Side-chain swaps in a minibinder against CsgC

The target was the curli assembly protein CsgC from Alcaligenaceae.

Target sequence: MNANVNLQVWLETVPDTHPSVVVPYVRSETDGVIQYQLKVSKRGFSGVSNLGQSGDVRVQAGQPAALSRFSLNIGKNDECTIELVLFNSQHPADTYHFDCPR

Starting binder sequence: RKIKPLRIFLRNLEGENVSQDFEMEDLKGGRVRVTVIMITPNDRIEAVKDFDPDDPLKPLRVERNGYEVKLFQEELDDGDHDVVVRITKKRQ

Structure prediction before any mutation:
């Protein structure tokens, strides 16, 4: 299924930020526009937090593109996950899951 | 140039039975809309603010039932701006 559309997706953190700023990146084999929905879910002793971000990113083949940036303070015992959905008009949505960087 | 990260600080919320939903939406012209909905045992606090790096506005502050929700811009060293959401349980 991935032979015609290959997306690489990863997270980076910005050095010397507190809380750490997280940047999701995408790299596509083809030029175009990719739509995204980002959801961050944190649960712990300070309650439940949900962050949603959505938008479009223009990509050039082979070039990393930043989707969005966020930070959220995360306690040592908190559960924190990131769900990223990427889609466009030609392909069904792909969903990616990450643990939140600390 | 413009608005980069959404930074969220949760203060003094340990042991509180609360939840928050944050939404960040890009608008035209480099502006950003941030929406915060916080559910507490006795309240639902909603705060919405549009941020413009070229026309910074006063912070939005909502304070009810011992909670404060503050949305504001901070200028970074490179001239870009952060949007900051700070939620605090205040002592009564």
């Amino acid at each position: 299924m991935n032979a015609n559309v290959n997306l690489q997706v990863w997270l980076e953190t910005v050095p010397d930020t507190h809380p750490s700023v997280v940047v999701p990146y995408v790299r596509s084999e083809t030029d175009g526009v990719i739509q995204y929905q980002l959801k961050v879910s944190k649960r712990g002793f300070s309650g439940v937090s949900n962050l949603g971000q959505s938008g479009d990113v223009r990509v050039q083949a082979g070039q990393p593109a930043a989707l969005s940036r966020f930070s959220l303070n995360i306690g040592k015992n908190d559960e924190c996950t990131i769900e990223l959905v990427l889609f466009n008009s030609q392909h069904p949505a792909d969903t990616y899951h990450f643990d939140c960087p600390r | 140039r413009k608005i980069k990260p959404l930074r969220i600080f949760l203060r003094n919320l340990e042991g509180e039975n609360v939840s928050q939903d944050f939404e960040m939406e890009d608008l035209k012209g480099g502006r950003v809309r941030v929406t915060v909905i916080m559910i507490t045992p006795n309240d639902r606090i909603e705060a919405v603010k549009d941020f413009d790096p070229d026309d910074p506005l006063k912070p939005l502050r909502v304070e009810r039932n011992g909670y404060e929700v503050k949305l504001f811009q901070e200028e970074l060293d490179d001239g870009d701006h952060d949007v900051v959401v700070r939620i605090t349980k205040k002592r009564q």

All structures and effects on binding described here were computed, and none was tested by experiment.

The first variant changed Gln20 to His and Met24 to Arg in the binder's second strand. Gln20 had hydrogen-bonded to target Ser49, and Met24 had rested against target Gln53. The pair was predicted to weaken binding. His20 still reached Ser49 and both positions kept their backbone bonds, but Arg24 left Gln53, and binder Lys4 and Leu6 lost contacts with target Arg69. A charge may have suited position 24 poorly, though either swap could have been responsible.

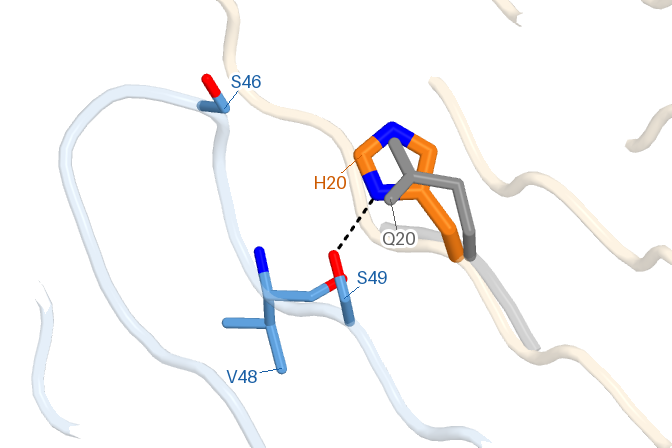
Gln20 to His near target Ser46, Val48 and Ser49, with the old side chain gray, the new one orange and target residues blue. These views use one predicted model apiece and draw its polar contacts as dashes; some don't hold up in repeat predictions, and the text doesn't count them.

Again from the starting design, Arg7 to Ile in the first strand was combined with Glu14 to Phe in the following loop. Arg7 had hydrogen-bonded to the backbone of target His18, while Glu14 had grazed target Phe45 and Ser46. Predicted affinity decreased. Neither new side chain packed appreciably, and binder Leu6 lost its backbone bond to target Ser71. The lost hydrogen bonds apparently outweighed gains elsewhere, including a salt bridge from binder Asp82 to target Arg69.

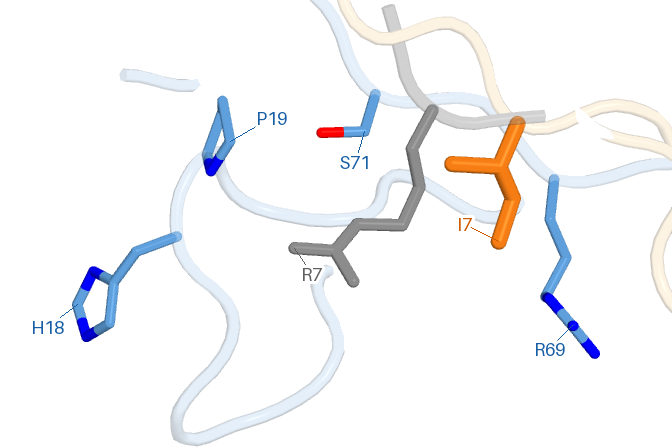
Arg7 to Ile beside target His18, Pro19, Arg69 and Ser71.

Asp21 to Ser and Phe22 to Trp altered neighbors in the second strand. Asp21 had hydrogen-bonded to target Asn50, and Phe22 had lain against target Leu51. The result was a predicted loss relative to the start. Trp22 spread across target Ser49, Asn50 and Leu51, but Ser21 no longer bonded to Asn50. The broader ring may not have made up for that polar contact.

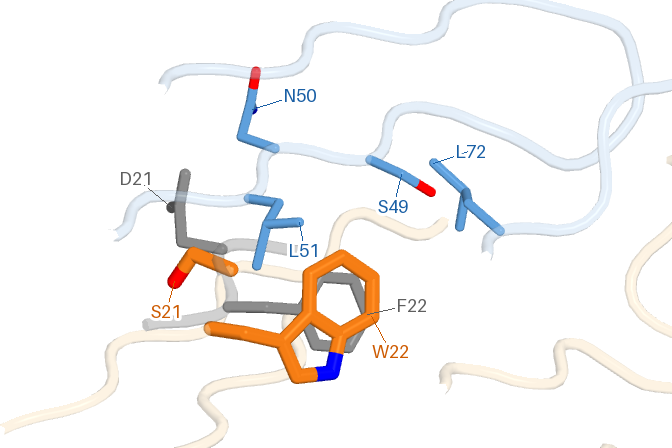
Phe22 to Trp and Asp21 to Ser with target Ser49, Asn50, Leu51 and Leu72.

In the same strand, Val18 to Asp came with Met24 to Leu. Val18 had paired its backbone with target Val48, and Met24 had paired with target Gly52 while touching Gln53. Predicted affinity increased, and this became the best design so far. Both pairings survived, although the Gln53 contact did not. Binder Gly15 switched its backbone bond from target Phe45 to Gly47, and binder Gln20 gained a bond to the backbone of target Ser46. A closer fit to this target loop may have helped, but neither swap could be credited alone.

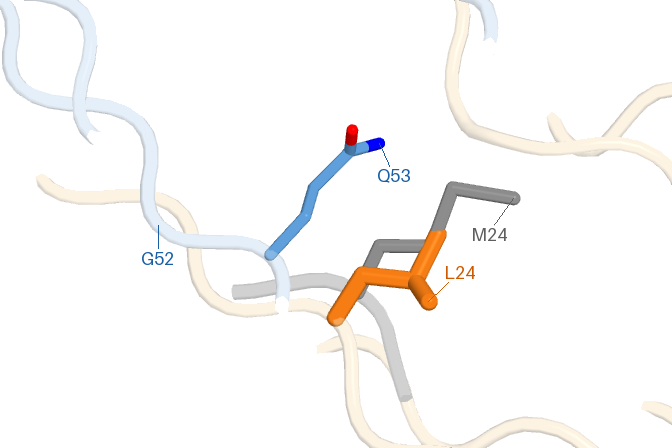
Met24 to Leu next to target Gly52 and Gln53.

With Asp18 and Leu24 carried forward, Lys90 to Arg changed a binder loop residue that had no lasting contact with the target. Predicted affinity was essentially unchanged, and the swap was not kept. Arg90 also stayed out of the interface, where exchanging one positive side chain for another presumably mattered little.

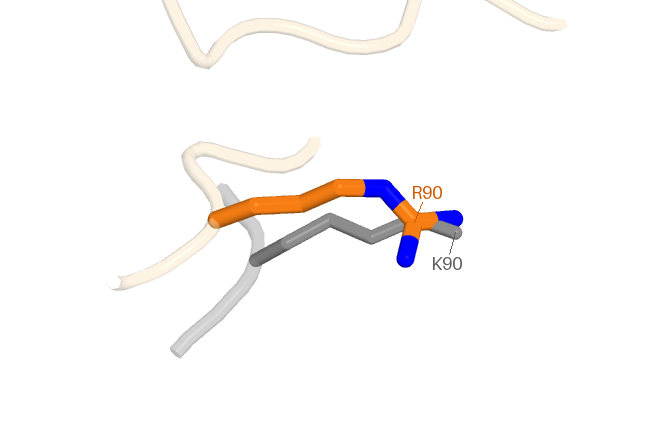
Lys90 to Arg, with no target residue near enough to be drawn.

Glu14 to Asp and Glu16 to Arg lay in the loop between the binder's first two strands. Both glutamates had only brushed the target loop around Phe45. There was no clear predicted gain or loss, so the best design so far stood. Both new side chains settled against Phe45, but this packing seemed to offer little net benefit.

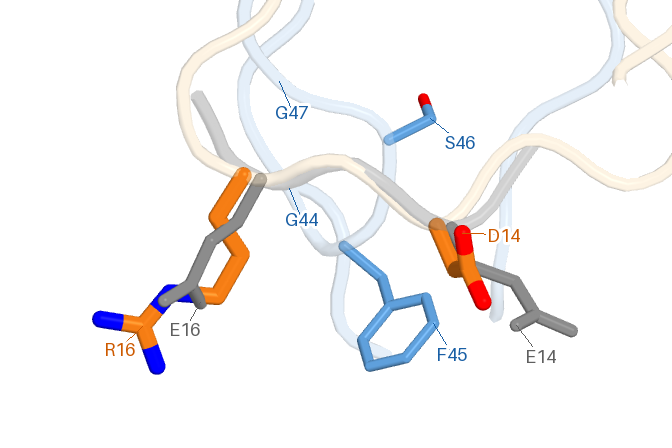
Glu16 to Arg and Glu14 to Asp by target Gly44, Phe45, Ser46 and Gly47.

Phe22 to Gln, made alone, replaced the second-strand ring that had lain against target Leu51. It was predicted to weaken binding greatly. Gln22 kept the backbone bonds and still touched Leu51, but the binder shifted. Its Leu10 met Leu51 as its Ile8 withdrew, while its Pro5 and Leu6 lost contacts with target Arg69 and Ser71, respectively. A polar amide was probably a poor substitute for a ring that helped seat both strands around the nonpolar leucine.

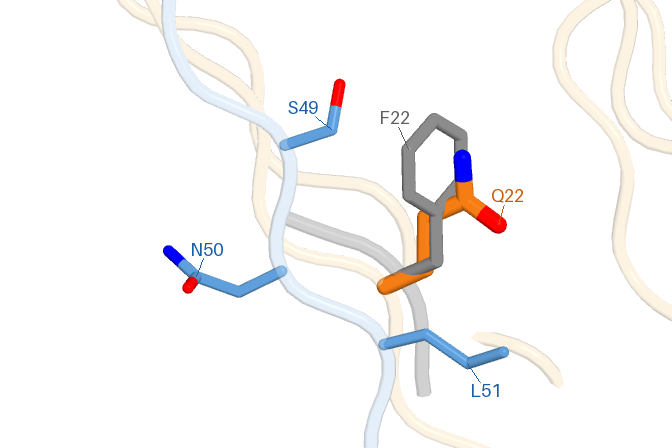
Phe22 to Gln against target Ser49, Asn50 and Leu51.

Another second-strand variant joined Ser19 to Trp with Phe22 to His. Ser19 had made only glancing contact with target Val48, whereas Phe22 had covered target Leu51. Predicted affinity was much lower. The binder could not be placed reliably, so no new contacts could be read. Losing the nonpolar ring was a plausible cause, as with glutamine, though the bulky Trp19 may have contributed.

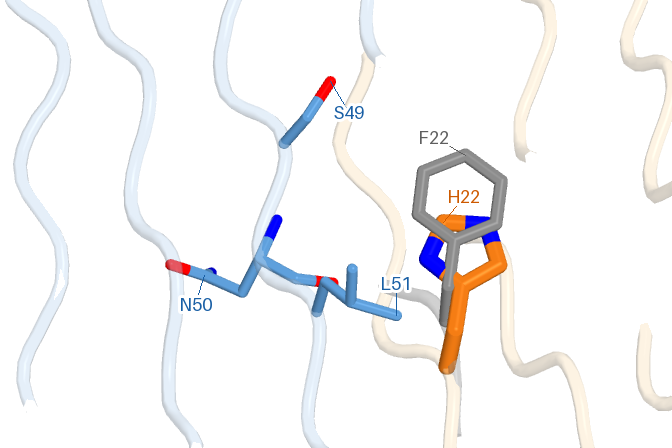
Phe22 to His with target Ser49, Asn50 and Leu51.

At the start of the first strand, Pro5 to Ala replaced a residue that had leaned on target Arg69. This brought a predicted gain and was carried forward. Ala5 retained that contact, and binder Arg7 now packed against target Val21. Proline restricts the backbone, so its removal may have let the strand settle more comfortably.

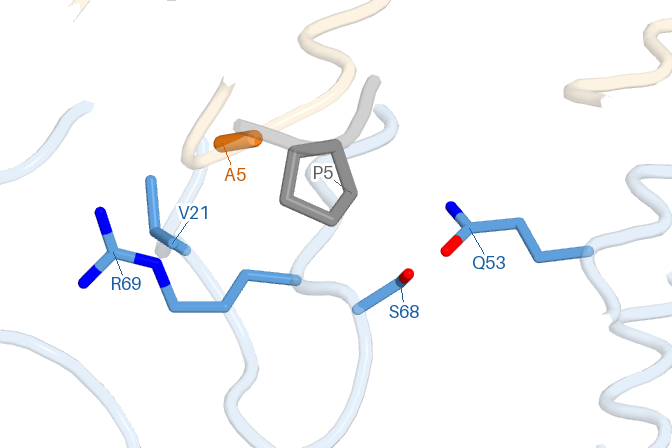
Pro5 to Ala among target Val21, Gln53, Ser68 and Arg69.

Ile8 to Ala in the first strand was then paired with Asp18 to Leu in the second. Ile8 had nestled against target Leu51 and Leu72, and Asp18 had bonded through its backbone to target Val48. Predicted affinity decreased sharply. Ala8 kept its backbone bond to target Ser71 but reached neither leucine. Leu18 added a backbone bond to target Ser46, while binder Leu13, Gly15 and Gln20 lost contacts with that loop. Lost hydrophobic packing at position 8 was a likely cause, although it was not tested separately.

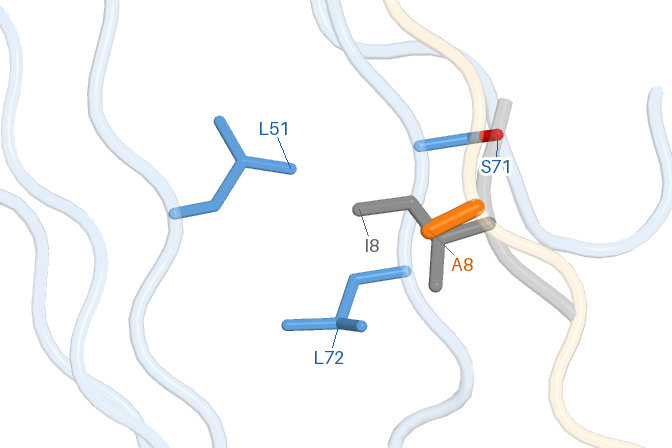
Ile8 to Ala beside target Leu51, Ser71 and Leu72.

Asp21 to Phe and Glu23 to Asp changed second-strand residues that had, respectively, hydrogen-bonded to target Asn50 and touched target Gly52. A large predicted loss followed. The binder sat differently, with Phe21 against target Pro19 and Ser71, and Asp23 bonded to target Asn73. These had been partners of the first strand, suggesting that the original arrangement had given way to a poorer one.

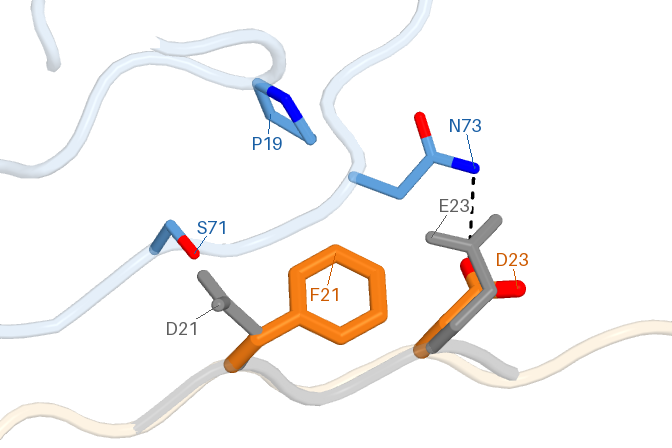
Asp21 to Phe and Glu23 to Asp near target Pro19, Ser71 and Asn73, with the old binder laid onto the new pose.

The loop swap Glu16 to Phe accompanied Gln20 to Asn in the second strand. Glu16 had skimmed the target loop around Phe45, and Gln20 had hydrogen-bonded to target Ser49 and the Ser46 backbone. Together they were predicted to weaken binding severely. No dependable bound arrangement emerged, leaving the cause uncertain. The shorter asparagine may have fallen short of its partners, or the added ring may have disturbed the loop.

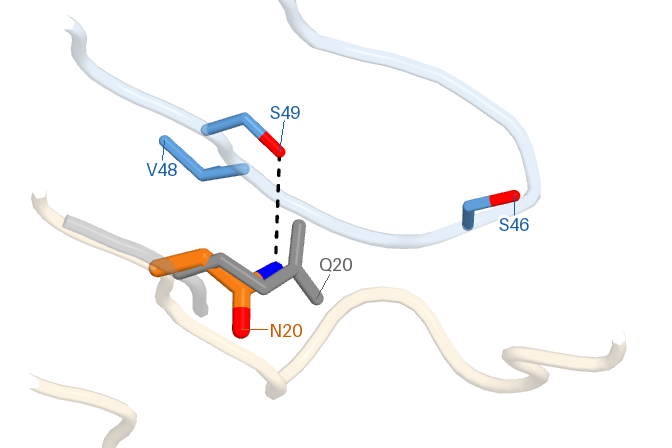
Gln20 to Asn near target Ser46, Val48 and Ser49.

Glu14 to Tyr changed a binder loop residue that by then rested on target Phe45. Predicted affinity stayed about level, and glutamate was retained. Tyr14 scarcely met Phe45, so an aromatic neighbor evidently did not guarantee useful ring stacking.

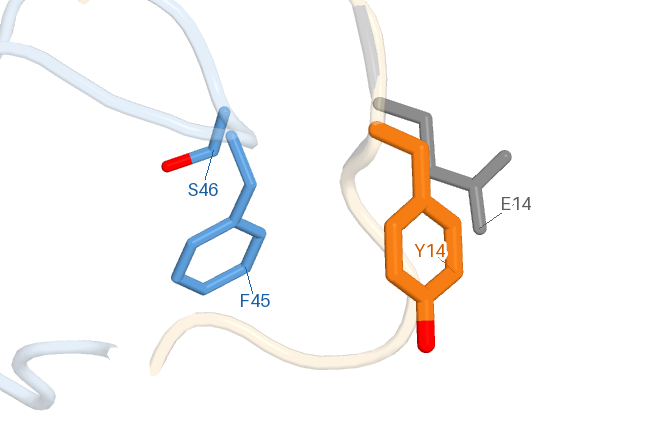
Glu14 to Tyr by target Phe45 and Ser46.

Phe9 to His in the first strand was tried with Leu13 to Gln in the adjoining loop. Phe9 had packed against target Pro19, and Leu13 against target Ser46. Predicted affinity was far lower. His9 still met Pro19, but Gln13 nearly lost Ser46, and binder Gly15 and Gln20 lost their bonds to that target loop. Both swaps made packing side chains more polar, and either could have loosened the fit.

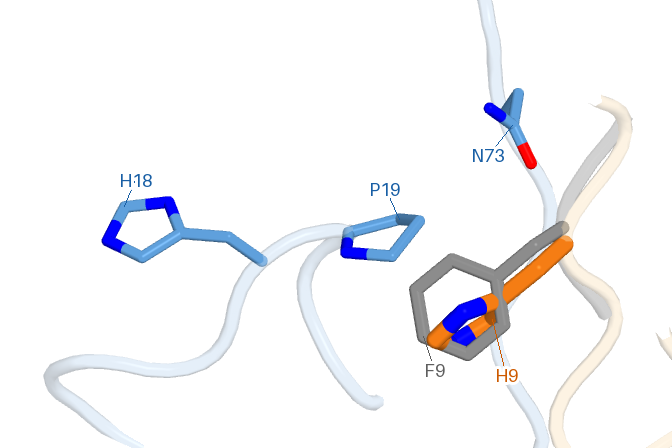
Phe9 to His with target His18, Pro19 and Asn73.

Leu10 to Asn and Gln20 to Leu altered the first and second strands together. Leu10 had lain against target Leu72 and Asn73, while the Gln20 side chain had bonded to target Ser46 and Ser49. The predicted loss was large. Asn10 traded its packing for hydrogen bonds to target Lys42 and Ser49, and Leu20 touched Ser49 without bonding to it. The new polar contacts probably could not repay the combined loss of nonpolar packing and glutamine's bonds.

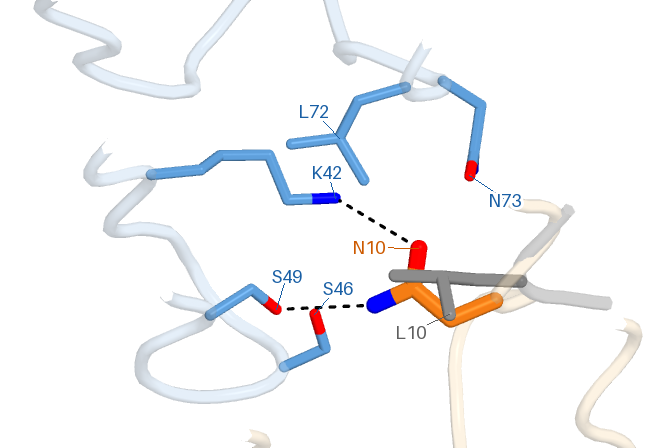
Leu10 to Asn among target Lys42, Ser46, Ser49, Leu72 and Asn73.

Asp18 to Val restored the original second-strand residue, alongside His81 to Val in the seventh strand. Asp18 had paired its backbone with target Val48, and His81 had made no persistent target contact. The variant was predicted to strengthen binding and became the best design so far. Val18 kept the pairing and Val81 stayed clear of the target, while binder Gly15 and Gln20 lost their bonds to target Gly47 and Ser46. The contacts did not explain the gain, and those loop bonds were evidently dispensable. Valine's preference for strands may have steadied the binder at either position.

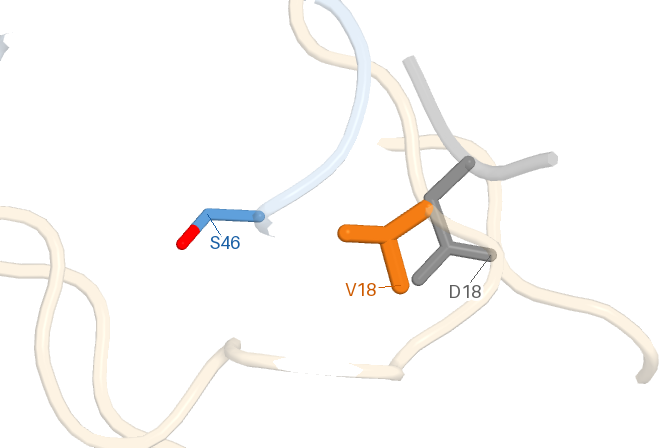
Asp18 to Val near target Ser46.

On that background, Ala5 to Glu replaced the first-strand residue lying against target Arg69. Predicted affinity hardly moved, and alanine stayed. Glu5 touched both Arg69 and target Val21 without forming a salt bridge, while binder Arg7 lost Val21. One contact may simply have replaced another.

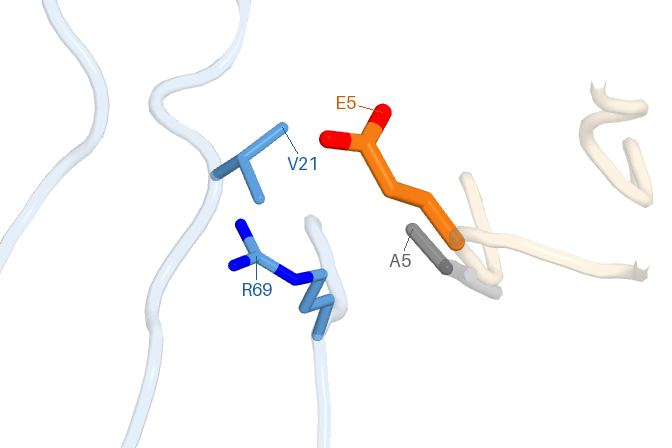
Ala5 to Glu beside target Val21 and Arg69.

The best design overall carried Pro5 to Ala, Met24 to Leu and His81 to Val, with position 18 back at valine. Its predicted affinity was far higher than that of the starting design, and its interface was modeled with confidence.

Final binder sequence: RKIKALRIFLRNLEGENVSQDFELEDLKGGRVRVTVIMITPNDRIEAVKDFDPDDPLKPLRVERNGYEVKLFQEELDDGDVDVVVRITKKRQ

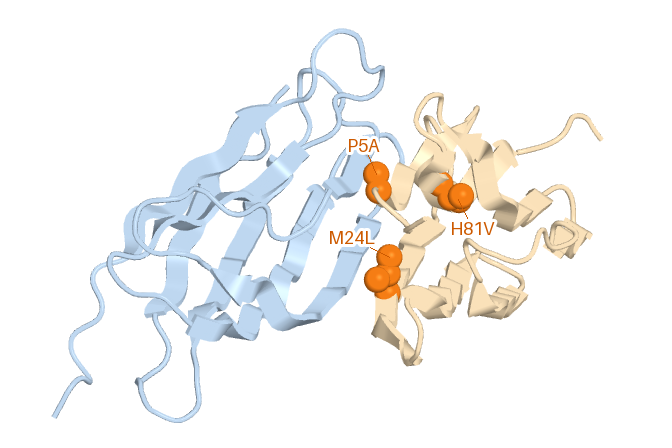
The final complex, with the target pale blue, the binder pale orange and side chains that differ from the start as orange spheres.

The predictions favored a binder that paired a strand with each of two target strands. Binder Leu6, Ile8 and Leu10 made backbone bonds along target Arg69 to Asn73, and binder Val18, Gln20, Phe22 and Leu24 did so along target Val48 to Gly52. Backbone pairing alone did not suffice, and target Leu51 and Leu72 appeared to need substantial nonpolar partners. The evidence was clearest for binder Phe22, with Ile8 and Leu10 supported by paired swaps.

Around that center, and again judging from paired swaps, the predictions favored hydrogen-bonding Gln20 and Asp21 opposite target Ser49 and Asn50, nonpolar Phe9 and Leu13 against target Pro19 and Ser46, arginine at binder position 7 and leucine at 24. Binder position 5 did better with alanine or glutamate than with proline, while positions 14 and 90 tolerated change. The changes to avoid were shrinking the packing residues or making them polar, giving up the bonds to Ser49 and Asn50, and adding aromatic bulk without a surface to receive it.